# Mutational analysis of a nanobody against a DUF1844 domain-containing protein

The site considered here posed a mixed chemical problem. One part was a helical surface lined with leucine and alanine, which offers little to a polar side chain, although a serine and some charged residues lie among them. The other was a loop rich in proline, whose rigid rings present flat nonpolar surfaces and whose backbone can accept hydrogen bonds. A binder had to satisfy both at once.

The target was a DUF1844 domain-containing protein from an Acidobacteriota bacterium, and the binder was a nanobody. All structures and outcomes were computed, not measured: each effect was inferred by comparing how a structure prediction model rated the interfaces. Whether any of these designs binds in reality is unknown.

Target sequence: MADQPQITFTLFVLSLAASAEIHLGSLPPPGSDKPQPPNLKAASHLIEVLAMLKDKTSGNLDEDEERRVDSVLYDLRLRFVEASGGEKRVVEP

Starting nanobody sequence: EVQLVESGGGLVQAGGSLRLSCVASGIDYDLFYVAWYRQPPGNERDWVATILVGSIYYADSVKGRFTVSRDNAKNTLYLQMNSLEPEDTATYYCWDQRGNIWGQGTLVTVSS

The two are predicted to dock like this:
Amino acid sequence: MADQPQITFTLFVLSLAASAEIHLGSLPPPGSDKPQPPNLKAASHLIEVLAMLKDKTSGNLDEDEERRVDSVLYDLRLRFVEASGGEKRVVEP
Amino acid sequence: EVQLVESGGGLVQAGGSLRLSCVASGIDYDLFYVAWYRQPPGNERDWVATILVGSIYYADSVKGRFTVSRDNAKNTLYLQMNSLEPEDTATYYCWDQRGNIWGQGTLVTVSS
Repeated sequence: MADQPQITFTLFVLSLAASAEIHLGSLPPPGSDKPQPPNLKAASHLIEVLAMLKDKTSGNLDEDEERRVDSVLYDLRLRFVEASGGEKRVVEP
Repeated sequence: EVQLVESGGGLVQAGGSLRLSCVASGIDYDLFYVAWYRQPPGNERDWVATILVGSIYYADSVKGRFTVSRDNAKNTLYLQMNSLEPEDTATYYCWDQRGNIWGQGTLVTVSS
């Protein structure tokens, strides 16, 4: 059997994050070595699912779990803005 | 920088088995999103299998015959190949998404 981690909250969060990253065009999907064009609707949906999970688990996460879901949400939201806004990284000097 | 080294290739008769290894060098290599690909002689690189977080995916042509596993303590990805067929003849590559890097490959030849 493959050496996989036990199913945990953190593993589930990371799996959802990976799916969101694939839809954002940050990760290639399984079977490809190249990212696909963004599907922002799908990415937004997964980010909302993660936000809902954080809300529904409030007060029930250990410190590592809470830190991980917060970090994932922060990173995904940042990448979503970058993908949706066409990189408004300030083009002035 | 992460570097990948494949090994374990060789000549085997149809119906036989081989186990390939891919050793990563680099202290922050965690095998989070890694894959096996193969390139048959004169053809494009084909996908074989992927480990993505806690999920493993296989190409239809290898399902039931190939098994991927990993040893995180050794930073090593394995590909167990059973019931080998001549069409499995290829150079097998390990790929890491994070660095978008490939190993140098290990040749597998399956004779009839």

In the starting model, binder CDR2 covered both surfaces. Val53 packed against target Leu11, Leu14 and Ser15, Leu52 against target Ala18 and Pro30, and Thr50 and Tyr57 against target Pro30. From CDR1, Tyr33 packed on target Leu27 and Pro28, and its side chain hydrogen-bonded to the backbone of target Pro28 and Pro29. In CDR3, Trp95 met target Pro28 and Gln97 met target Leu27. This design was the first running best.

## 1. p.Thr50Tyr/p.Val53Leu

The mutant p.Thr50Tyr/p.Val53Leu appeared, by prediction, to impair binding to the target severely. The running best was unchanged. Both CDR2 residues had been in contact, Thr50 with target Pro30 and Val53 with target Leu11, Leu14 and Ser15. The model found no reliable placement for the mutant, so its new contacts cannot be described. Both replacements were larger, and crowding is a possible reason.

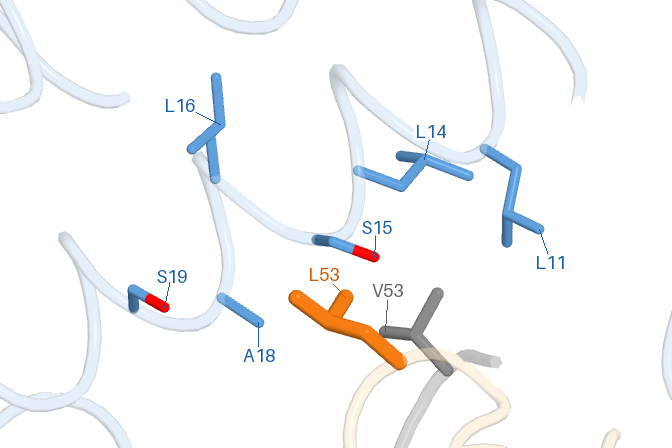
Close-up of p.Val53Leu laid onto the earlier design's pose, near target Leu11, Leu14, Ser15 and Ala18; the old side chain is gray, the new one orange and the target blue. In every panel, a dashed line is a polar contact in that particular model; only those that persist from model to model count as bonds in the text.

## 2. p.Thr50Gln/p.Leu52Glu

For the variant p.Thr50Gln/p.Leu52Glu, predicted affinity decreased greatly relative to the running best, which was retained. Thr50 had packed on target Pro30, and Leu52 had bridged target Ala18 and Pro30. No dependable pose emerged for the replacements. A negatively charged glutamate probably suited those nonpolar neighbors poorly, but the two mutations were not separated.

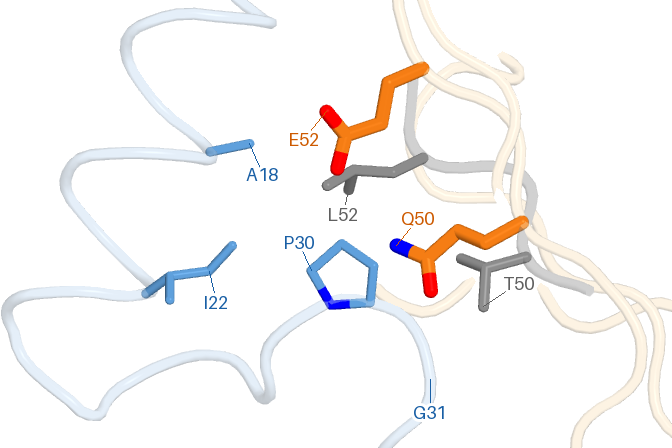
Close-up of p.Thr50Gln/p.Leu52Glu near target Ala18, Ile22, Pro30 and Gly31.

## 3. p.Thr50Ile

The predicted binding outlook for p.Thr50Ile was strongly negative, and the mutation was not kept. Here the CDR2 position was tested alone. Thr50 had packed on target Pro30, and with isoleucine the model gave no trustworthy arrangement. Isoleucine is nonpolar, as proline is, so a simple match of polarity did not suffice. It is also bulkier than threonine, and space may have been limited.

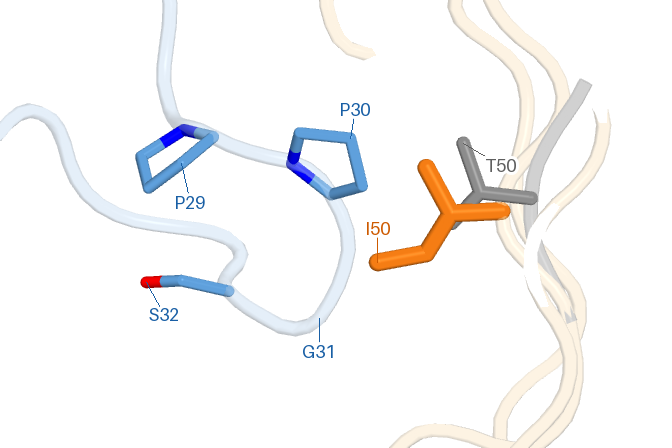
Close-up of p.Thr50Ile laid onto the earlier design's pose, near target Pro29, Pro30, Gly31 and Ser32.

## 4. p.Tyr57Arg

The mutant p.Tyr57Arg appeared to impair predicted binding to the target by a wide margin, and the running best stood. Tyr57, at the far end of CDR2, had rested against target Pro30. The interface could not be modelled with confidence once arginine replaced it. An aromatic ring commonly packs well on proline, and its loss to a charged, flexible chain is a plausible reason.

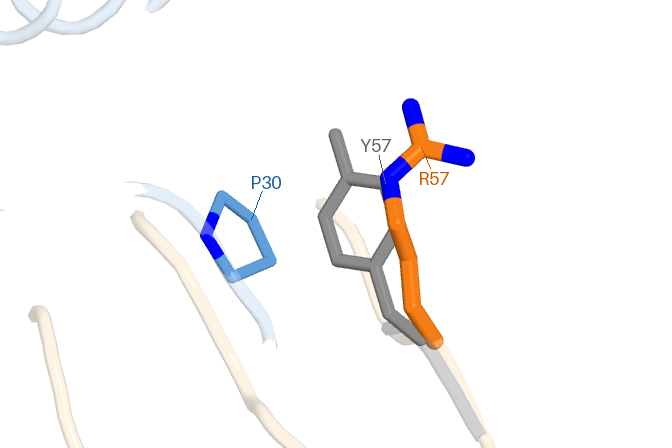
Close-up of p.Tyr57Arg laid onto the earlier design's pose, near target Pro30.

## 5. p.Leu52Phe

With the variant p.Leu52Phe, predicted affinity decreased clearly relative to the running best, and leucine was retained. In CDR2, Leu52 had touched both target Ala18 on the helix and target Pro30 in the loop. The position of the phenylalanine was too uncertain to assign contacts. Since phenylalanine is also nonpolar, its greater size is the likelier difficulty.

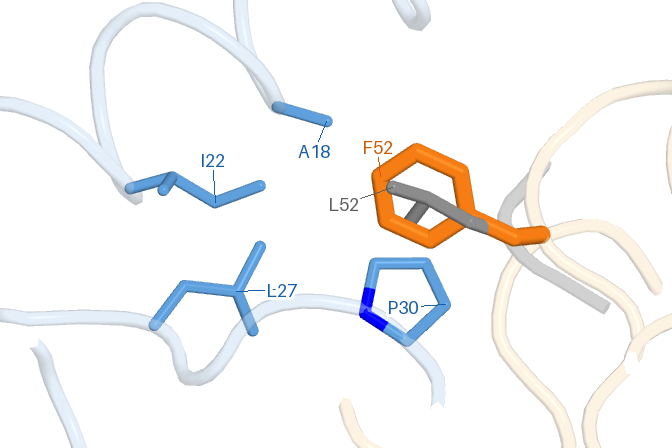
Close-up of p.Leu52Phe near target Ala18, Ile22, Leu27 and Pro30.

## 6. p.Ile56Lys

The predicted binding outlook for p.Ile56Lys was strongly negative, and the running best did not change. Ile56, in CDR2, had made only marginal contact with target Gln4. The lysine mutant yielded no reliable pose. So slight an original contact does not explain so large a predicted loss, and the cause remains open.

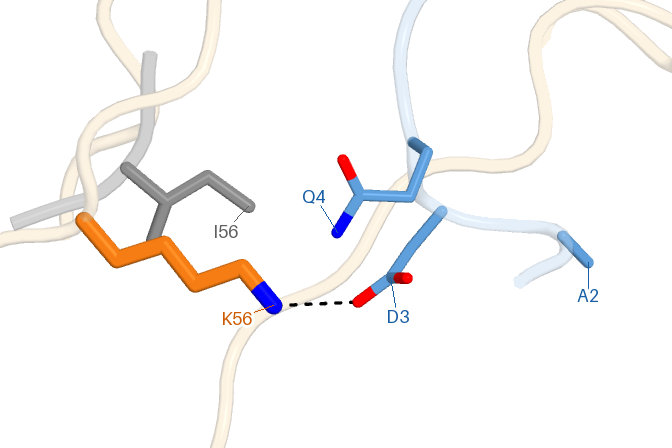
Close-up of p.Ile56Lys near target Ala2, Asp3 and Gln4.

## 7. p.Trp95Lys/p.Gln97Ile

The mutant p.Trp95Lys/p.Gln97Ile appeared to improve predicted binding to the target greatly. It became the running best, with both CDR3 mutations carried forward. Trp95 had packed on target Pro28, whereas Lys95 held no stable contact. Gln97 had packed on target Leu27, and Ile97 packed on target Pro28 instead. Elsewhere, binder Asp30 in CDR1 now packed on target Leu14 and Arg68 and formed a salt bridge with Arg68. Nonpolar isoleucine plausibly suited the proline, but the gain cannot be divided between the two mutations.

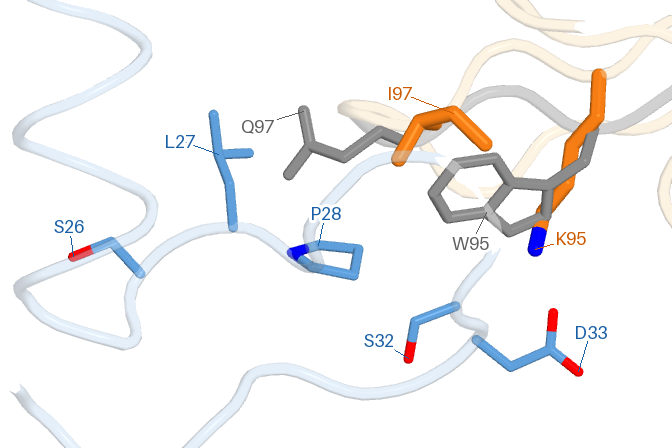
Close-up of p.Trp95Lys/p.Gln97Ile near target Ser26, Leu27, Pro28, Ser32 and Asp33.

## 8. p.Leu31Ile/p.Leu52Ile

For the variant p.Leu31Ile/p.Leu52Ile, predicted affinity roughly matched that of the running best, and neither mutation was carried forward. In CDR1, Leu31 had only grazed target Leu14, while Ile31 packed on it. In CDR2, Ile52 kept the contact with target Ala18 but lost the one with target Pro30. All these side chains are nonpolar and similar in size, and the small gain and loss may have offset each other.

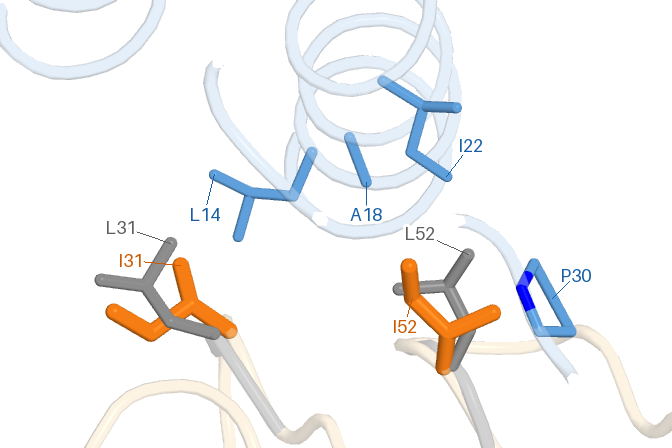
Close-up of p.Leu31Ile/p.Leu52Ile near target Leu14, Ala18, Ile22 and Pro30.

## 9. p.Tyr33Leu/p.Arg98Asn

The predicted binding outlook for p.Tyr33Leu/p.Arg98Asn was strongly negative, and the running best remained in place. In CDR1, Tyr33 had packed on target Leu27 and hydrogen-bonded to the backbone of target Pro28 and Pro29. In CDR3, Arg98 had formed a salt bridge with target Glu21 and packed on target Leu27. The mutant's pose could not be trusted. Neither leucine nor uncharged asparagine could replace the polar interactions lost, which may account for the result, though not for each mutation's share.

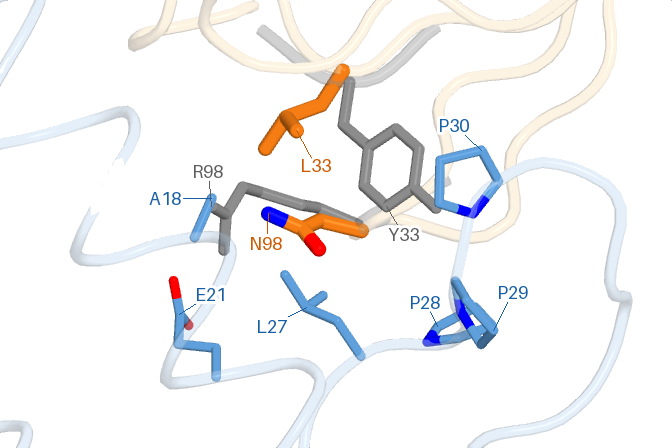
Close-up of p.Tyr33Leu/p.Arg98Asn laid onto the earlier design's pose, near target Glu21, Leu27, Pro28 and Pro29.

## 10. p.Tyr33Phe/p.Gly54Gln

The mutant p.Tyr33Phe/p.Gly54Gln appeared to impair predicted binding to the target, and it was set aside. Phe33 packed on target Ala18 and Leu27 but no longer hydrogen-bonded to the loop backbone. Gly54, in CDR2, had lain close to target Leu11 and Ser15, and Gln54 hydrogen-bonded to Ser15. The whole pose shifted: binder Asp30 lost its packing on target Leu14 and Arg68, and Leu52 lost target Ala18. Removal of the tyrosine hydroxyl may have contributed, but the mutations came together.

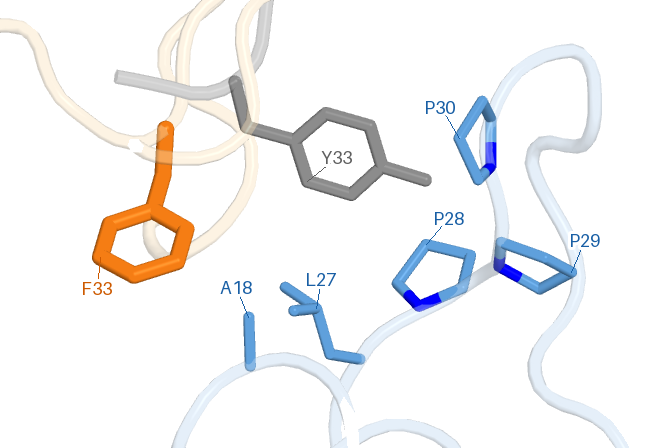
Close-up of p.Tyr33Phe near target Ala18, Leu27, Pro28, Pro29 and Pro30.

## 11. p.Leu31Lys/p.Tyr57Leu

For the variant p.Leu31Lys/p.Tyr57Leu, predicted affinity decreased greatly relative to the running best, which was kept. Leu31 had lain at the edge of target Leu14, and Tyr57 had packed on target Pro30. The model offered no convincing placement for either replacement. Loss of the aromatic ring at position 57 and a positive charge beside a leucine are both possible reasons, and this mutant cannot distinguish them.

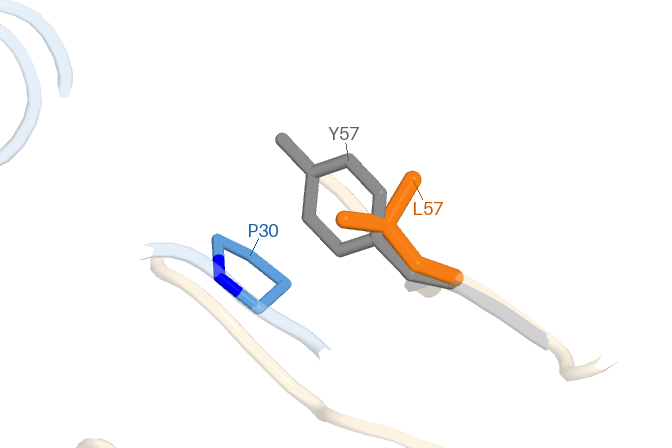
Close-up of p.Tyr57Leu laid onto the earlier design's pose, near target Pro30.

## 12. p.Leu31Tyr

The predicted binding outlook for p.Leu31Tyr was clearly positive, and the mutant became the running best. Leu31 had scarcely met target Leu14. Tyr31 packed on target Leu14, Ala17, Ala18 and Glu21, and its side chain hydrogen-bonded to Glu21 and to the backbone of Ala17 and Ala18. Binder Asp30 gave up its packing on target Leu14 and Arg68. As a single mutation, this result can be assigned to position 31, where tyrosine plausibly helped by joining a broad ring to a polar hydroxyl.

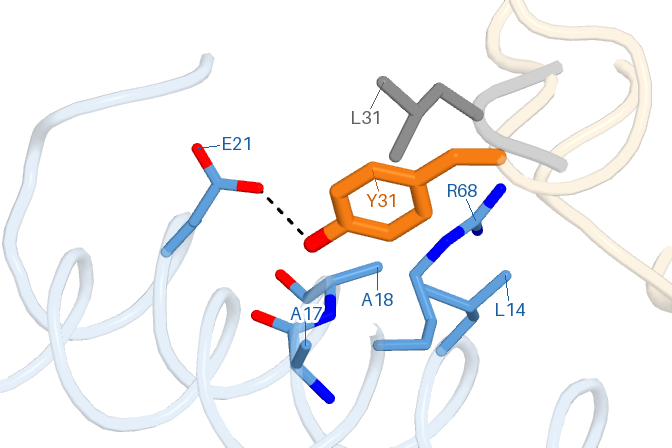
Close-up of p.Leu31Tyr near target Leu14, Ala17, Ala18, Glu21 and Arg68.

## 13. p.Phe32Leu/p.Gly54Ile

The mutant p.Phe32Leu/p.Gly54Ile appeared to improve predicted binding to the target. It became the running best, with both mutations carried forward. Position 32, in CDR1, made no lasting target contact before or after. In CDR2, Gly54 had only approached target Leu11, whereas Ile54 packed on target Ile7, Leu11 and Ser15. Binder Asp30 now packed on target Leu11, and framework Arg70 on target Pro5. Tyr31 lost its backbone hydrogen bonds and its packing on target Glu21. The new nonpolar contacts of Ile54 offer a likely reason, although a contribution from Leu32 cannot be excluded.

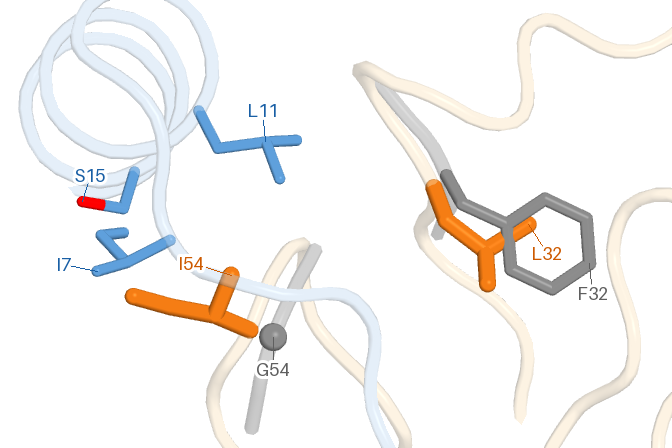
Close-up of p.Phe32Leu/p.Gly54Ile near target Ile7, Leu11 and Ser15.

## 14. p.Asp30Val

With the variant p.Asp30Val, predicted affinity decreased relative to the running best, and aspartate was retained. Asp30, in CDR1, had packed on target Leu11, and Val30 reached both Leu11 and Leu14. Neighboring Tyr31, however, lost its packing on target Ala17 and Ala18 and its hydrogen bond to target Glu21. The added nonpolar contact probably did not repay those losses.

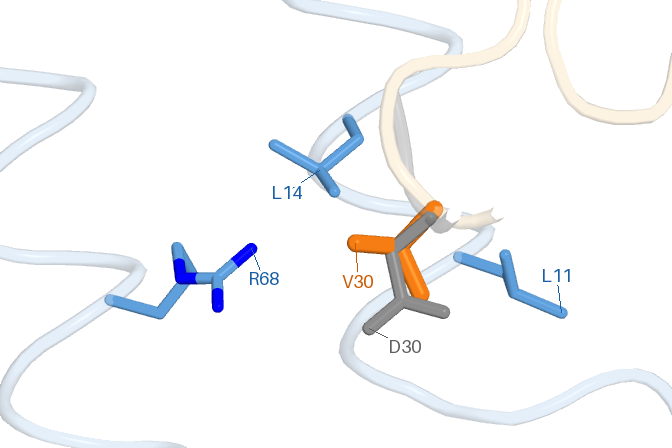
Close-up of p.Asp30Val near target Leu11, Leu14 and Arg68.

## 15. p.Asp30Tyr/p.Tyr33Leu

The predicted binding outlook for p.Asp30Tyr/p.Tyr33Leu was negative, and the running best persisted. Tyr30 held no stable target contact, where Asp30 had packed on target Leu11. Leu33 still packed on target Leu27 but lost the hydrogen bonds to the backbone of target Pro28 and Pro29. Binder Leu52 also lost target Ala18, and Arg98 lost target Leu27 and came near the like charge of target Arg79. Leucine's inability to hydrogen-bond through its side chain is one plausible factor among several.

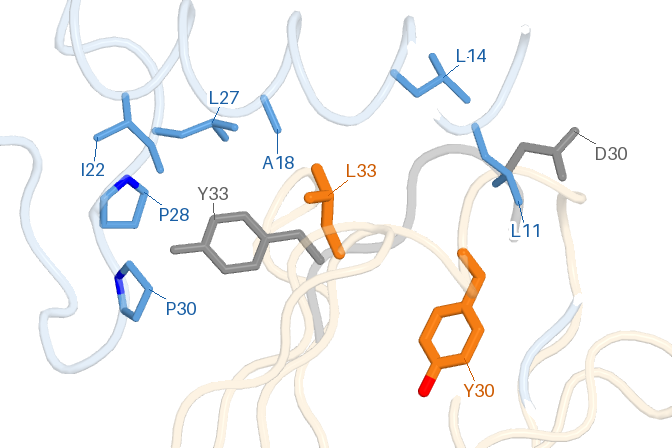
Close-up of p.Asp30Tyr/p.Tyr33Leu near target Leu11, Leu14, Leu27, Pro28 and Pro30.

## 16. p.Asp28Trp/p.Tyr31Met

The mutant p.Asp28Trp/p.Tyr31Met appeared to impair predicted binding to the target, and neither CDR1 mutation was kept. Asp28 had formed a salt bridge with target Arg68, and Tyr31 had packed on target Leu14, Ala17 and Ala18 and hydrogen-bonded to target Glu21. Neither replacement made a steady contact. A new salt bridge between binder Lys95 and target Asp33 did not compensate. Uncharged tryptophan could not preserve the pairing with Arg68, a likely part of the loss.

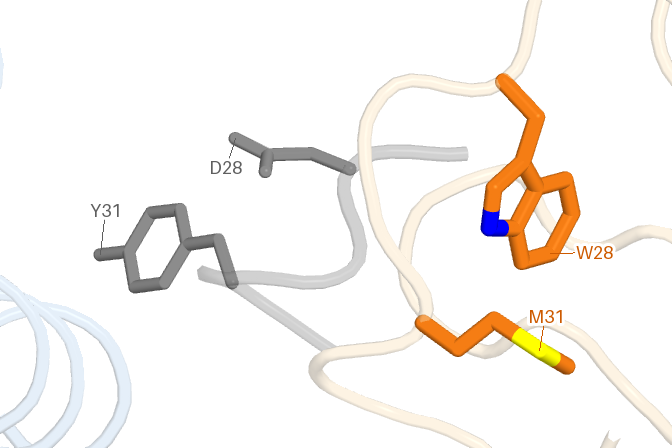
Close-up of p.Asp28Trp/p.Tyr31Met with the old binder laid onto the new pose; no target residue is close enough to be drawn.

## 17. p.Val53Trp/p.Ile97Leu

For the variant p.Val53Trp/p.Ile97Leu, predicted affinity decreased greatly relative to the running best, which was retained. Val53 had packed on target Leu14 and Ser15, and Ile97 on target Pro28. No pose was reliable enough to show what replaced these contacts. Tryptophan is far larger than valine and may have been too bulky for the site, but the share of p.Ile97Leu is unknown.

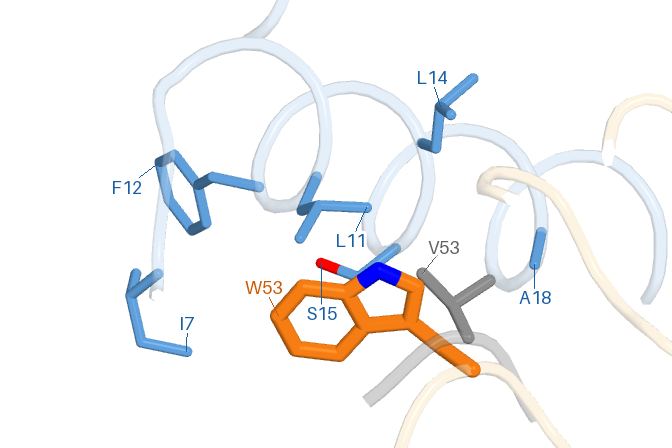
Close-up of p.Val53Trp near target Ile7, Leu11, Leu14, Ser15 and Ala18.

## 18. p.Tyr31Gly/p.Thr50Tyr

The predicted binding outlook for p.Tyr31Gly/p.Thr50Tyr was negative, and the running best was unaltered. Gly31 lost every contact Tyr31 had made with target Leu14, Ala17, Ala18 and Glu21. Tyr50 packed on target Pro30 and Gly31, where Thr50 had reached only Pro30. The salt bridge between binder Asp28 and target Arg68 disappeared, as did the hydrogen bond from Tyr33 to the backbone of target Pro29. Glycine has no side chain with which to replace tyrosine's contacts, and this probably outweighed the gain in the loop.

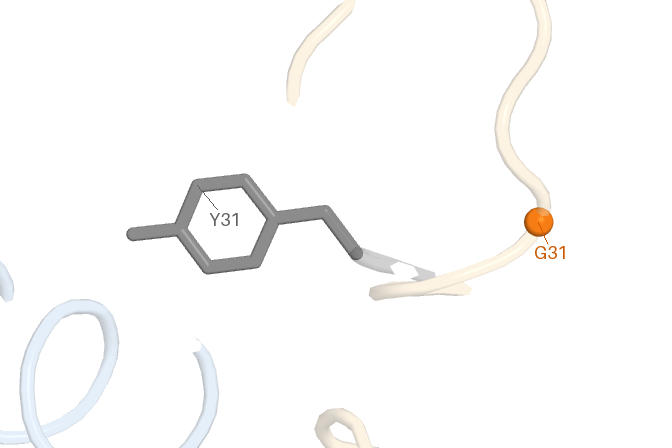
Close-up of p.Tyr31Gly with the old binder laid onto the new pose; no target residue is close enough to be drawn.

## 19. p.Val53Thr/p.Ile54Asp

The mutant p.Val53Thr/p.Ile54Asp appeared to impair predicted binding to the target, and it was not carried forward. Thr53 packed on target Leu11, Leu14 and Ser15, keeping the contacts of Val53 and adding Leu11. Asp54 retained only target Leu11, having lost Ile7 and Ser15, and binder Asp30 lost its own contact with Leu11. A charged aspartate was probably a poor substitute for isoleucine on this nonpolar patch.

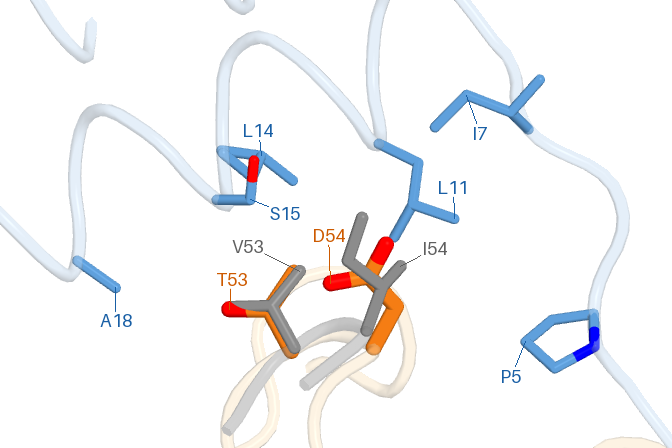
Close-up of p.Val53Thr/p.Ile54Asp near target Ile7, Leu11, Leu14 and Ser15.

## Overall best design and what the site favors

The overall best design was the mutant from section 13. It carried p.Leu31Tyr, p.Phe32Leu, p.Gly54Ile, p.Trp95Lys and p.Gln97Ile, and its predicted binding was far better than that of the starting nanobody.

Final nanobody sequence: EVQLVESGGGLVQAGGSLRLSCVASGIDYDYLYVAWYRQPPGNERDWVATILVISIYYADSVKGRFTVSRDNAKNTLYLQMNSLEPEDTATYYCKDIRGNIWGQGTLVTVSS

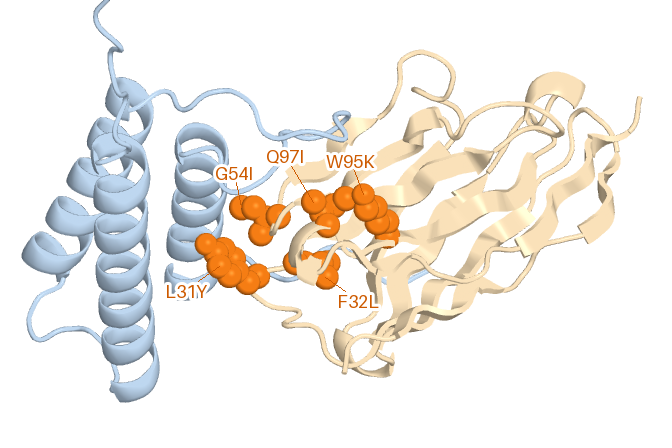
The whole final complex, with the target pale blue, the binder pale orange and the side chains that differ from the start shown as orange spheres.

On the helical surface, the predictions favored tyrosine at binder position 31, the best supported of the gains because it was tested alone. It paired nonpolar contact with target Leu14, Ala17 and Ala18 with a hydrogen bond to target Glu21. Position 54 favored a nonpolar side chain against target Ile7 and Leu11, and isoleucine did better there than glutamine or aspartate, though always alongside another mutation. Position 53 seemed to need a compact side chain, since leucine and tryptophan both accompanied large predicted losses. At position 52, leucine was preferred to phenylalanine, isoleucine appeared tolerable, and glutamate was best avoided.

On the proline-rich loop, the predictions favored tyrosine at positions 33 and 57. Leucine or phenylalanine at 33 cost the hydrogen bonds to the loop backbone wherever a pose could be read, and neither arginine nor leucine served at 57. Threonine was preferred at 50, where every replacement was larger and fared worse. Isoleucine at 97 suited target Pro28, but its benefit was never separated from that of Lys95.

Charge appeared useful where it met its opposite: Asp28 with target Arg68, and Arg98 with target Glu21. Both lessons rest on paired mutations. Asp30 was also best left in place, as valine there disturbed Tyr31. Ile56 should likewise be kept, although its contacts do not reveal why. In sum, the predictions favored compact nonpolar side chains and a well-placed tyrosine on the helices, tyrosines on the prolines, and charges only opposite a partner.